# Side-chain edits in a minibinder against a bacterial glycosyltransferase

The target was a bacterial glycosyltransferase involved in cell wall biosynthesis.

Target sequence: MKKVLFIAANARSLIANRGDLIRELTSRGHQVHALIPDYDFLPEVEELGISWELIHLSRTGADPFRDYRSYRELKQKIRQFGPDITYGYSIKPVIYGALAARACGVAVRASMITGMGYLFTGNTLKQRLLRIAGAWLYRQAMKASTTIYFQNPDDVALFKSLDIIRAKEASKIVRTNGSGVNMDRFYETRPVKEPVRFLVISRLLEDKGIREFVHAARLLHHRYPEAAFQVVGPLDLNLPHALPEREVESWKAEGLVDFTGGVKDVRPYIESCSVYVLPSYREGTPRSVLEAMAMKRAIITTDTPGCRETVEQEVNGFLVPVKSSEALAAAMEQFLQQPQLIDRMAAESLRICREKYDVTKVNQTILEGLKLHTD

Starting binder sequence: MDFKLTEDGFKIRYKGNTYYFKTDDDDNIKFEYSENGSKPKEEKFKAKDDFFENSWIALLALLELLD

Predicted structure:
């Protein structure tokens, strides 16, 4: 039995991306504790059946005094719990968590890289100083980590090119296939072929390619009036880079694309679609793609880090350039002209998902990196 | 003004002055500076045993010098 401490970026990501890992750890008799910076999704956190505490760790912002106090709080919580293993993900839990864990003498200090982020931003003199100090701190966190997880090879290359991960740390790198997908919860279903329905699941943000999806639907409508296009996800105007409300309202009024808003369970929407589409400009781990693959759907996504790993071109779907409505429409048109591809490529998505993205396989890789032997 | 990540820390050049923050393999913090091209002076930070806290104290001191 080992004591495992999660340092979370937020409650939502702990549940959505680490819930199955936490259940695996507790089922093996390990004690799990989580440090969480918000009260969002509290009932779901309680359902994990683990202990947890609030920590004061802002997601963004360049306030070095607040971050210093956050670091001291982390050290205190780490000492109080006395973990054998720490697991931090996202930039601040990684940087401050790894350094605090080392200072407390924790034996296994794991860091999950969820994309390239910056601790400090801005262009004033002091902000520029903080940016270089932040990059240096990131390097120190990589040195302080005993295991460093990456979800794709492009992020490994990026961290090396920025001199944040140096040659001495290379043996610490463990490549994962995202967080995996629970294939018992997201089980295979038969793709819908009448009507052929293209589905996107995402929040309505500028970098999710919703504009390209809408424009692609327009390009196809006159030749394929039976084709259906659906977007599932909320518009939250309080988020940075939320799509303008008037633009979304104009798309709803056009009536070509069905905008459902946010939903609690995406499975009925995936079950009712033919082909899953994620036209994002960049993703760390495209959870919705993995869910669609587990449910046996062909994939259209962009040729960008995170996304490109999910598609073998012309086998389980198509990769398209970012920001190209024309290429997106052409990929969709393949399924409209050749409906037999819907079932054929869907079967390949399921095969790939079983081989690479099944959460039990992903969790085995993570556990080995935590020095937890499976029996 | 130039900011440069180095092998053991980072370096800043500002208005003819050079500020060099560096660490050694034992996590000791060394802050070197020279004013107007003069011979470098050195300060060592051992205020606490914690590497991050020592680094942060040194960073805050540097921020005040740039005022």
């Amino acid at each position: 039995m080992k004591k495992v401490l999660f340092i979370a970026a937020n409650a939502r990501s702990l549940i959505a991306n680490r819930g199955d890992l936490i259940r695996e750890l507790t089922s093996r008799g390990h004690q799990v504790h989580a440090l969480i910076p918000d009260y969002d999704f509290l009932p779901e956190v309680e359902e994990l059946g683990i202990s947890w505490e609030l920590i004061h760790l802002s997601r963004t912002g360049a306030d070095p005094f607040r971050d210093y106090r956050s670091y001291r709080e982390l050290k205190q919580k780490i000492r109080q719990f006395g973990p054998d293993i720490t697991y931090g993900y996202s930039i601040k839990p990684v940087i401050y968590g790894a350094l605090a864990a080392r200072a407390c003498g924790v034996a296994v200090r794991a860091s999950m890289i969820t994309g390239m982020g910056y601790l400090f931003t801005g262009n004033t003199l002091k902000q520029r100083l903080l940016r270089i100090a932040g990059a240096w701190l990131y390097r120190q966190a990589m040195k302080a980590s005993t295991t460093i997880y990456f979800q794709n090879p492009d992020d490994v290359a990026l961290f090396k090119s920025l001199d944040i991960i140096r040659a001495k740390e290379a043996s610490k790198i463990v490549r994962t296939n995202g967080s995996g997908v629970n294939m018992d919860r997201f089980y295979e279903t038969r793709p819908v072929k009448e009507p052929v329905r293209f589905l996107v699941i995402s929040r309505l943000l500028e970098d999710k390619g919703i504009r390209e999806f809408v424009h692609a639907a327009r390009l196809l409508h006159h030749r394929y009036p039976e084709a259906a296009f659906q977007v599932v996800g909320p518009l939250d105007l309080n988020l940075p880079h939320a799509l303008p409300e008037r633009e979304v309202e104009s798309w709803k009024a056009e009536g070509l694309v069905d905008f459902t808003g946010g939903v609690k369970d995406v499975r009925p929407y995936i079950e009712s679609c033919s082909v899953y589409v994620l036209p994002s400009y960049r993703e760390g781990t495209p959870r919705s793609v993995l869910e669609a693959m587990a449910m046996k759907r062909a994939i259209i996504t962009t040729d960008t880090p995170g996304c490109r790993e999910t598609v073998e071109q012309e086998v389980n779907g198509f990769l398209v350039p970012v920001k190209s409505s024309e290429a997106l429409a052409a990929a969709m048109e393949q399924f409209l002209q050749q409906p037999q591809l819907i079932d054929r490529m869907a079967a390949e998505s399921l095969r790939i998902c079983r081989e690479k993205y099944d959460v039990t396989k992903v969790n085995q890789t993570i556990l080995e990196g935590l020095k937890l032997h499976t029996d | 003004m130039d900011f440069k990540l180095t092998e053991d820390g980072f370096k800043i050049r500002y208005k003819g002055n050079t500020y060099y923050f560096k660490t050694d393999d034992d996590d000791n913090i060394k802050f070197e500076y020279s004013e107007n091209g003069s011979k470098p002076k050195e300060e060592k930070f051992k205020a606490k045993d914690d590497f991050f806290e020592n680094s942060w104290i040194a960073l805050l001191a540097l921020l005040e010098l740039l005022d």

All structures and binding outcomes described here were predicted computationally rather than measured.

## Trial 1

When glutamate in place of Asp8 and valine in place of Glu53 were introduced into the starting binder, the initial reference, predicted binding was greatly weakened. Asp8 had only grazed target Trp136, whereas Glu53 had lain against target Tyr68 and Tyr71, hydrogen-bonding to Tyr68 and forming a salt bridge with Lys75. Valine can make neither bond, a plausible cause, though the edits were not separated and the variant could not be placed reliably.

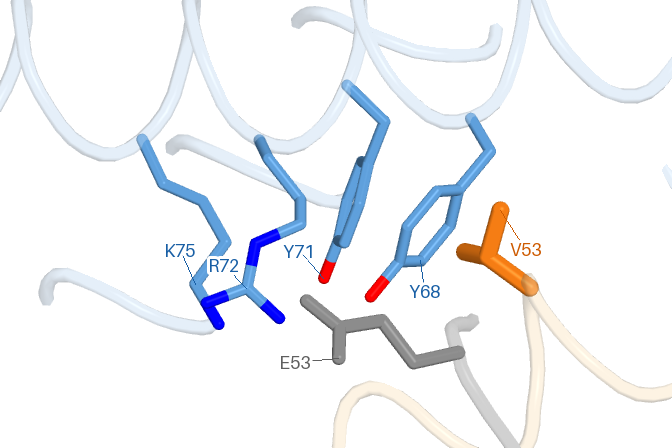
Valine (orange) in place of binder Glu53 (gray), with target Tyr68, Tyr71 and Lys75 (blue). These views use one predicted model apiece and draw its polar contacts as dashes; the text counts only contacts that most of the models share.

## Trial 2

Asparagine in place of Phe21, with tyrosine in place of Glu53, hurt predicted binding badly. No dependable complex emerged. Losing Phe21's aromatic contact with target Trp136, the charge facing target Lys75, or both may have been responsible.

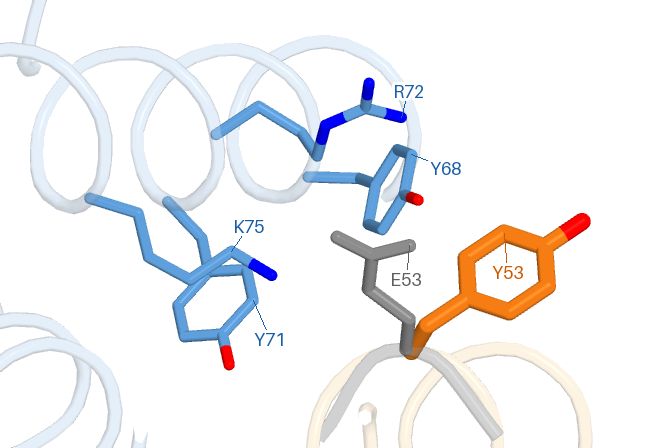
Tyrosine in place of Glu53, with target Tyr68, Tyr71 and Lys75.

## Trial 3

According to the prediction, the variant with phenylalanine in place of Glu53 and tyrosine in place of Glu64 bound far worse than the reference. Its placement was uncertain. Of these two helix residues, only Glu53 had steadily touched the target, making its loss the likelier cause.

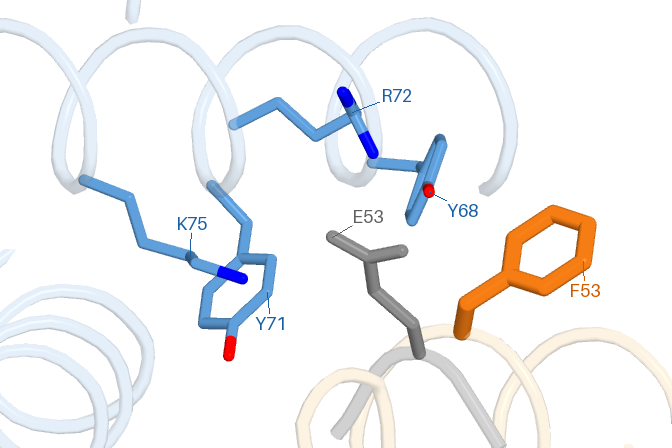
Phenylalanine in place of Glu53, with target Tyr68, Tyr71 and Lys75.

## Trial 4

Here arginine in place of Glu7 and isoleucine in place of Ser55 were examined. Modelled binding was diminished. The new contacts could not be established, but arginine might repel target Arg166, the salt-bridge partner of loop residue Glu7. Isoleucine might also crowd target Trp136, which the small serine had touched.

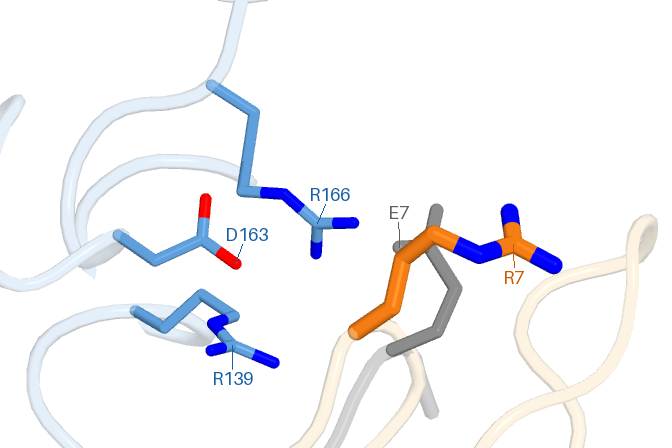
Arginine in place of Glu7, with target Arg139, Asp163 and Arg166.

## Trial 5

Lysine in place of Glu53 was evaluated for its effect on binding, and the prediction was unfavorable. Although the bound arrangement was unresolved, this single edit showed that the position mattered by itself. A positive side chain facing target Lys75 presumably exchanged attraction for repulsion.

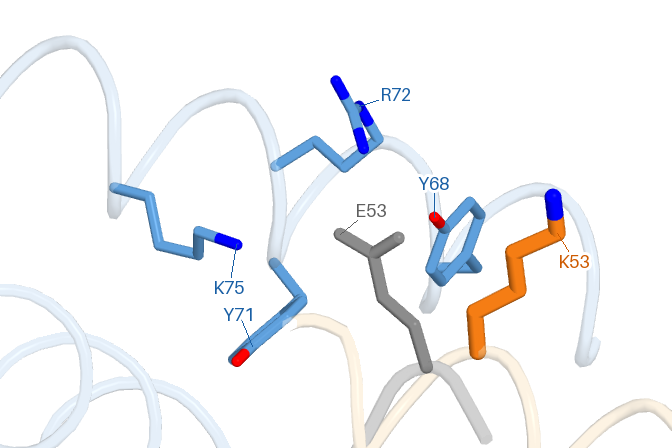
Lysine in place of Glu53, with target Tyr68, Tyr71, Arg72 and Lys75.

## Trial 6

For glutamate in place of Asp50, binding was expected to fall. In the loop before the binder's helix, Asp50 had made a hydrogen bond to target Tyr71 and a salt bridge to target Lys75. The variant gave no trustworthy geometry, but since the charge was preserved, the extra methylene probably fitted these partners less well.

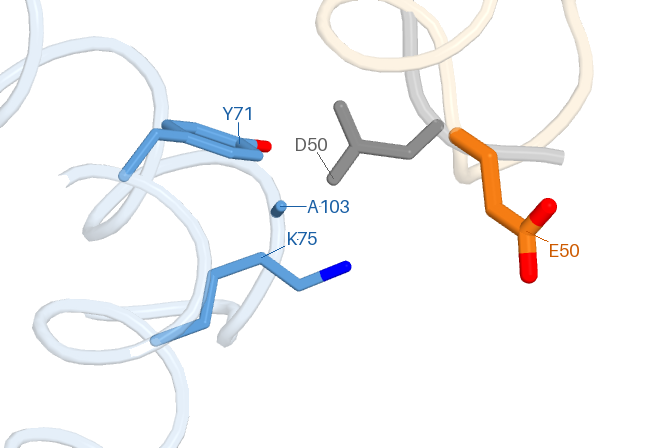
Glutamate in place of Asp50, with target Tyr71 and Lys75.

## Trial 7

When tyrosine in place of Phe51 and glutamine in place of Glu53 were introduced, predicted binding was sharply weakened. Phe51 had rested against target Trp136 and Gln140. Tyrosine added a hydroxyl that may be costly to bury, while glutamine removed the charge that paired with target Lys75. Without a reliable structure, both explanations remained tentative.

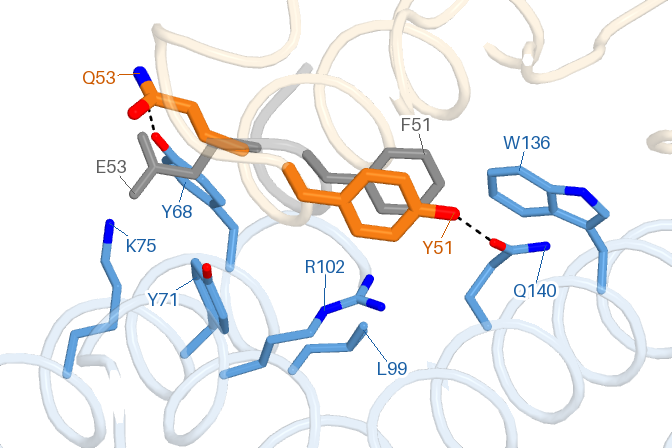
Tyrosine in place of Phe51 and glutamine in place of Glu53, with target Tyr68, Lys75, Trp136 and Gln140.

## Trial 8

Glutamine in place of Phe51 hurt predicted binding. The binder's position was left uncertain, but a flexible polar amide is probably a poor substitute for a nonpolar ring beside target Trp136.

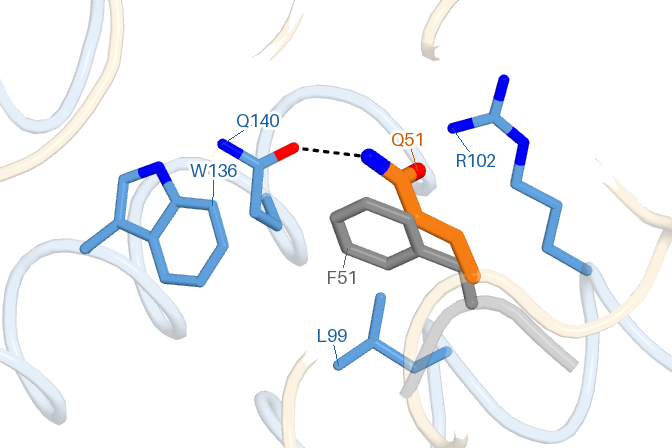
Glutamine in place of Phe51, with target Trp136 and Gln140.

## Trial 9

According to the prediction, the variant with aspartate in place of Glu53 and phenylalanine in place of Leu59 bound worse than the reference, still the starting design. No clear binding mode was found. The shorter acid may have fallen short of target Tyr68 and Lys75, or the ring may have crowded Leu59's target neighbors, Leu129, Leu130 and Ala133.

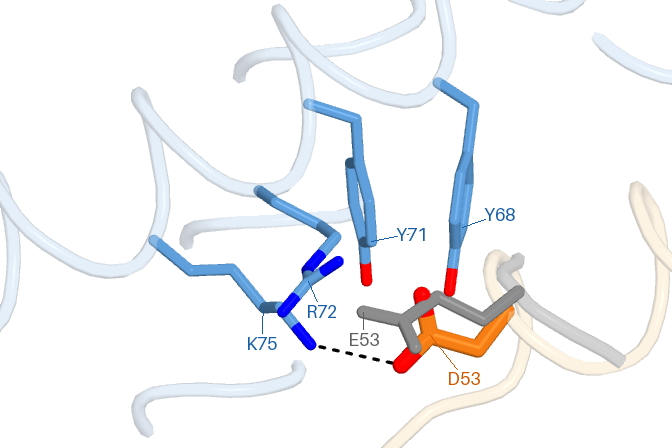
Aspartate in place of Glu53, with target Tyr68, Tyr71 and Lys75.

## Trial 10

Here tyrosine in place of Trp56 was examined. Modelled binding was greatly enhanced, and the variant became the reference. From the binder's helix, both rings touched target Pro64 and Tyr68 and hydrogen-bonded to the Pro64 backbone. Tyrosine gave up contact with target Phe120 and Leu137, and binder Leu59 lost target Leu129. These losses do not explain the gain, though the smaller ring may have let the helix settle more comfortably.

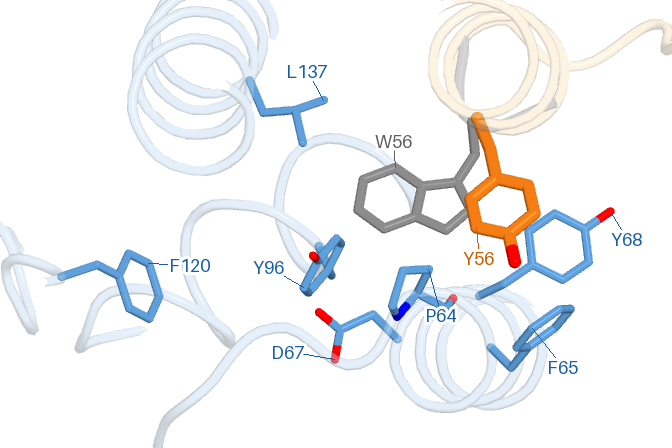
Tyrosine in place of Trp56, with target Pro64, Tyr68, Phe120 and Leu137.

## Trial 11

Leucine in place of Lys4 and isoleucine in place of Tyr56 were evaluated together, and the prediction was strongly unfavorable. Position 4 only brushed target Ile132 with either side chain. Ile56 still touched target Tyr68 but lost both the contact and the hydrogen bond with target Pro64. Binder Met1 also lost target Arg128, and binder Glu53 its hydrogen bond to Tyr68. Removing the ring was thus the more probable cause.

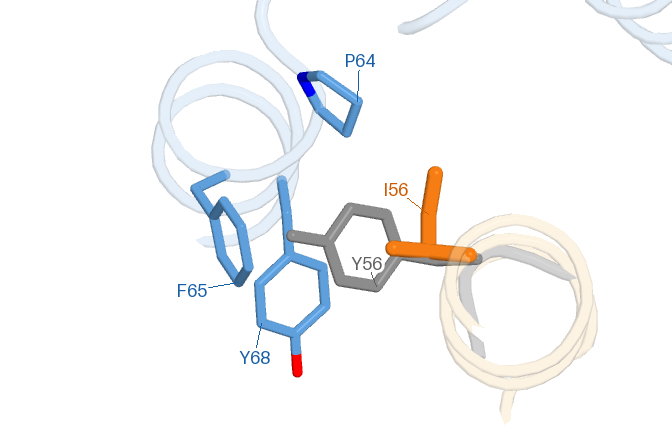
Isoleucine in place of Tyr56, with target Pro64, Phe65 and Tyr68.

## Trial 12

For glutamate in place of both Asp2 and Leu63, binding was expected to rise, and both edits joined Tyr56 in the reference. Position 2 had no lasting target contact before or after. Glu63 kept leucine's contact with target Leu129, reached target Phe65 and formed a salt bridge with target Lys126, suggesting that it contributed more, although it was not tested alone. Binder Phe52 and Leu59 gained contact with target Pro64, while Tyr56 gained Phe65 and lost its hydrogen bond to Pro64, which was apparently dispensable.

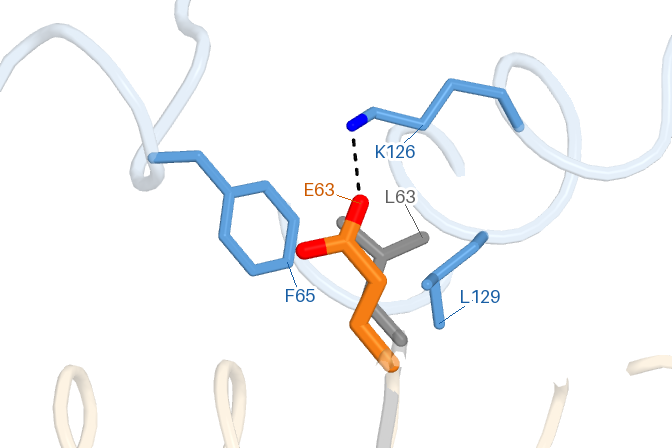
Glutamate in place of Leu63, with target Phe65, Lys126 and Leu129.

## Trial 13

When isoleucine was introduced in place of both Phe3 and Leu5, predicted binding was severely weakened. From the binder's first strand, Phe3 had covered target Leu125, Arg128, Leu129 and Ile132, and Leu5 had met target Ile132, Ala135, Trp136, Arg139 and Asp163. The complex could not be modelled with confidence, but isoleucine, which branches near the backbone, may have matched this largely nonpolar surface poorly.

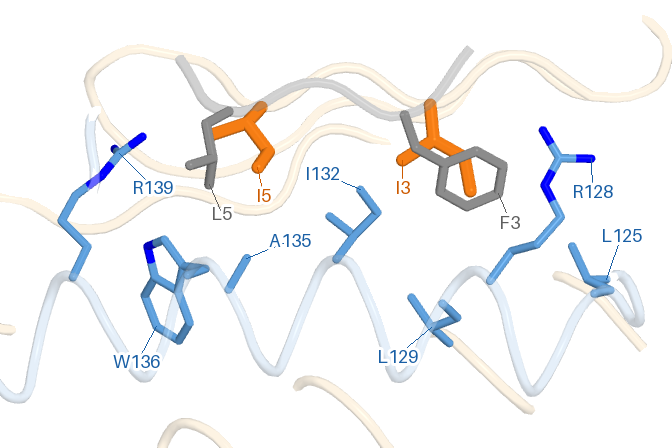
Isoleucine in place of Phe3 and Leu5, with target Leu125, Leu129, Ile132 and Trp136.

## Trial 14

Phenylalanine in place of Leu5 hurt predicted binding. The ring reached target Leu162 but left target Ile132, which binder Ile12 now touched. Binder Phe3 lost target Arg128 and Leu129, and binder Phe52 lost target Pro64. The added bulk appeared to shift the binder at the expense of contacts elsewhere.

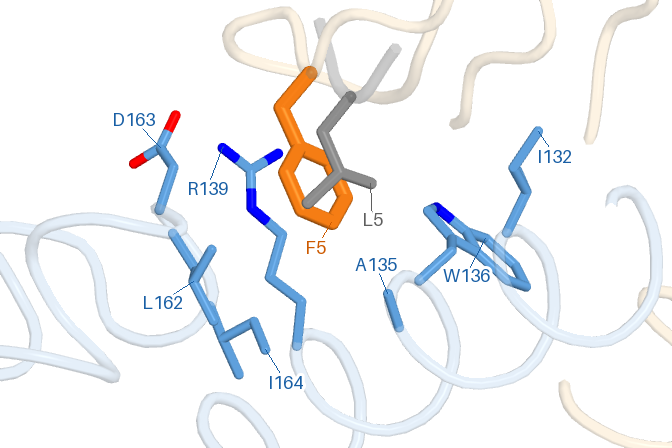
Phenylalanine in place of Leu5, with target Ile132, Trp136, Arg139 and Leu162.

## What the predictions favor

The best design came from trial 12. It carried Glu2, Tyr56 and Glu63 and was predicted to bind far better than the start.

Final binder sequence: MEFKLTEDGFKIRYKGNTYYFKTDDDDNIKFEYSENGSKPKEEKFKAKDDFFENSYIALLALEELLD

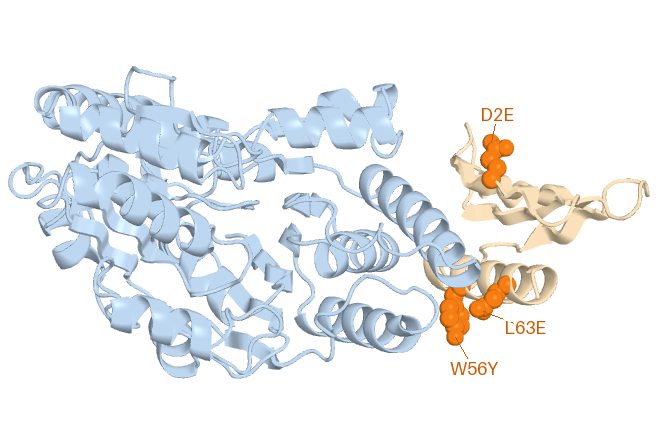
The final complex, with the target pale blue, the binder pale orange and side chains that differ from the start as orange spheres.

The predictions favored nonpolar coverage of the target helix bearing Leu129, Ile132, Trp136 and Leu137, supplied by binder Phe3, Leu5, Phe10, Phe21, Phe51 and Phe52. Size mattered: leucine outperformed phenylalanine at position 5, and tyrosine outperformed tryptophan at 56, beside target Pro64 and Tyr68. Around this core, the favored design paired acids with the target's basic residues: binder Glu7 with Arg166, Asp50 and Glu53 with Lys75, and Glu63 with Lys126.

Single edits argued against a longer acid at 50, a polar amide at 51 and a positive charge at 53, and every variant lacking Glu53 fared worse. Paired edits cautioned, less conclusively, against isoleucine at 3, 5, 55 or 56, arginine at 7, asparagine at 21 and phenylalanine at 59.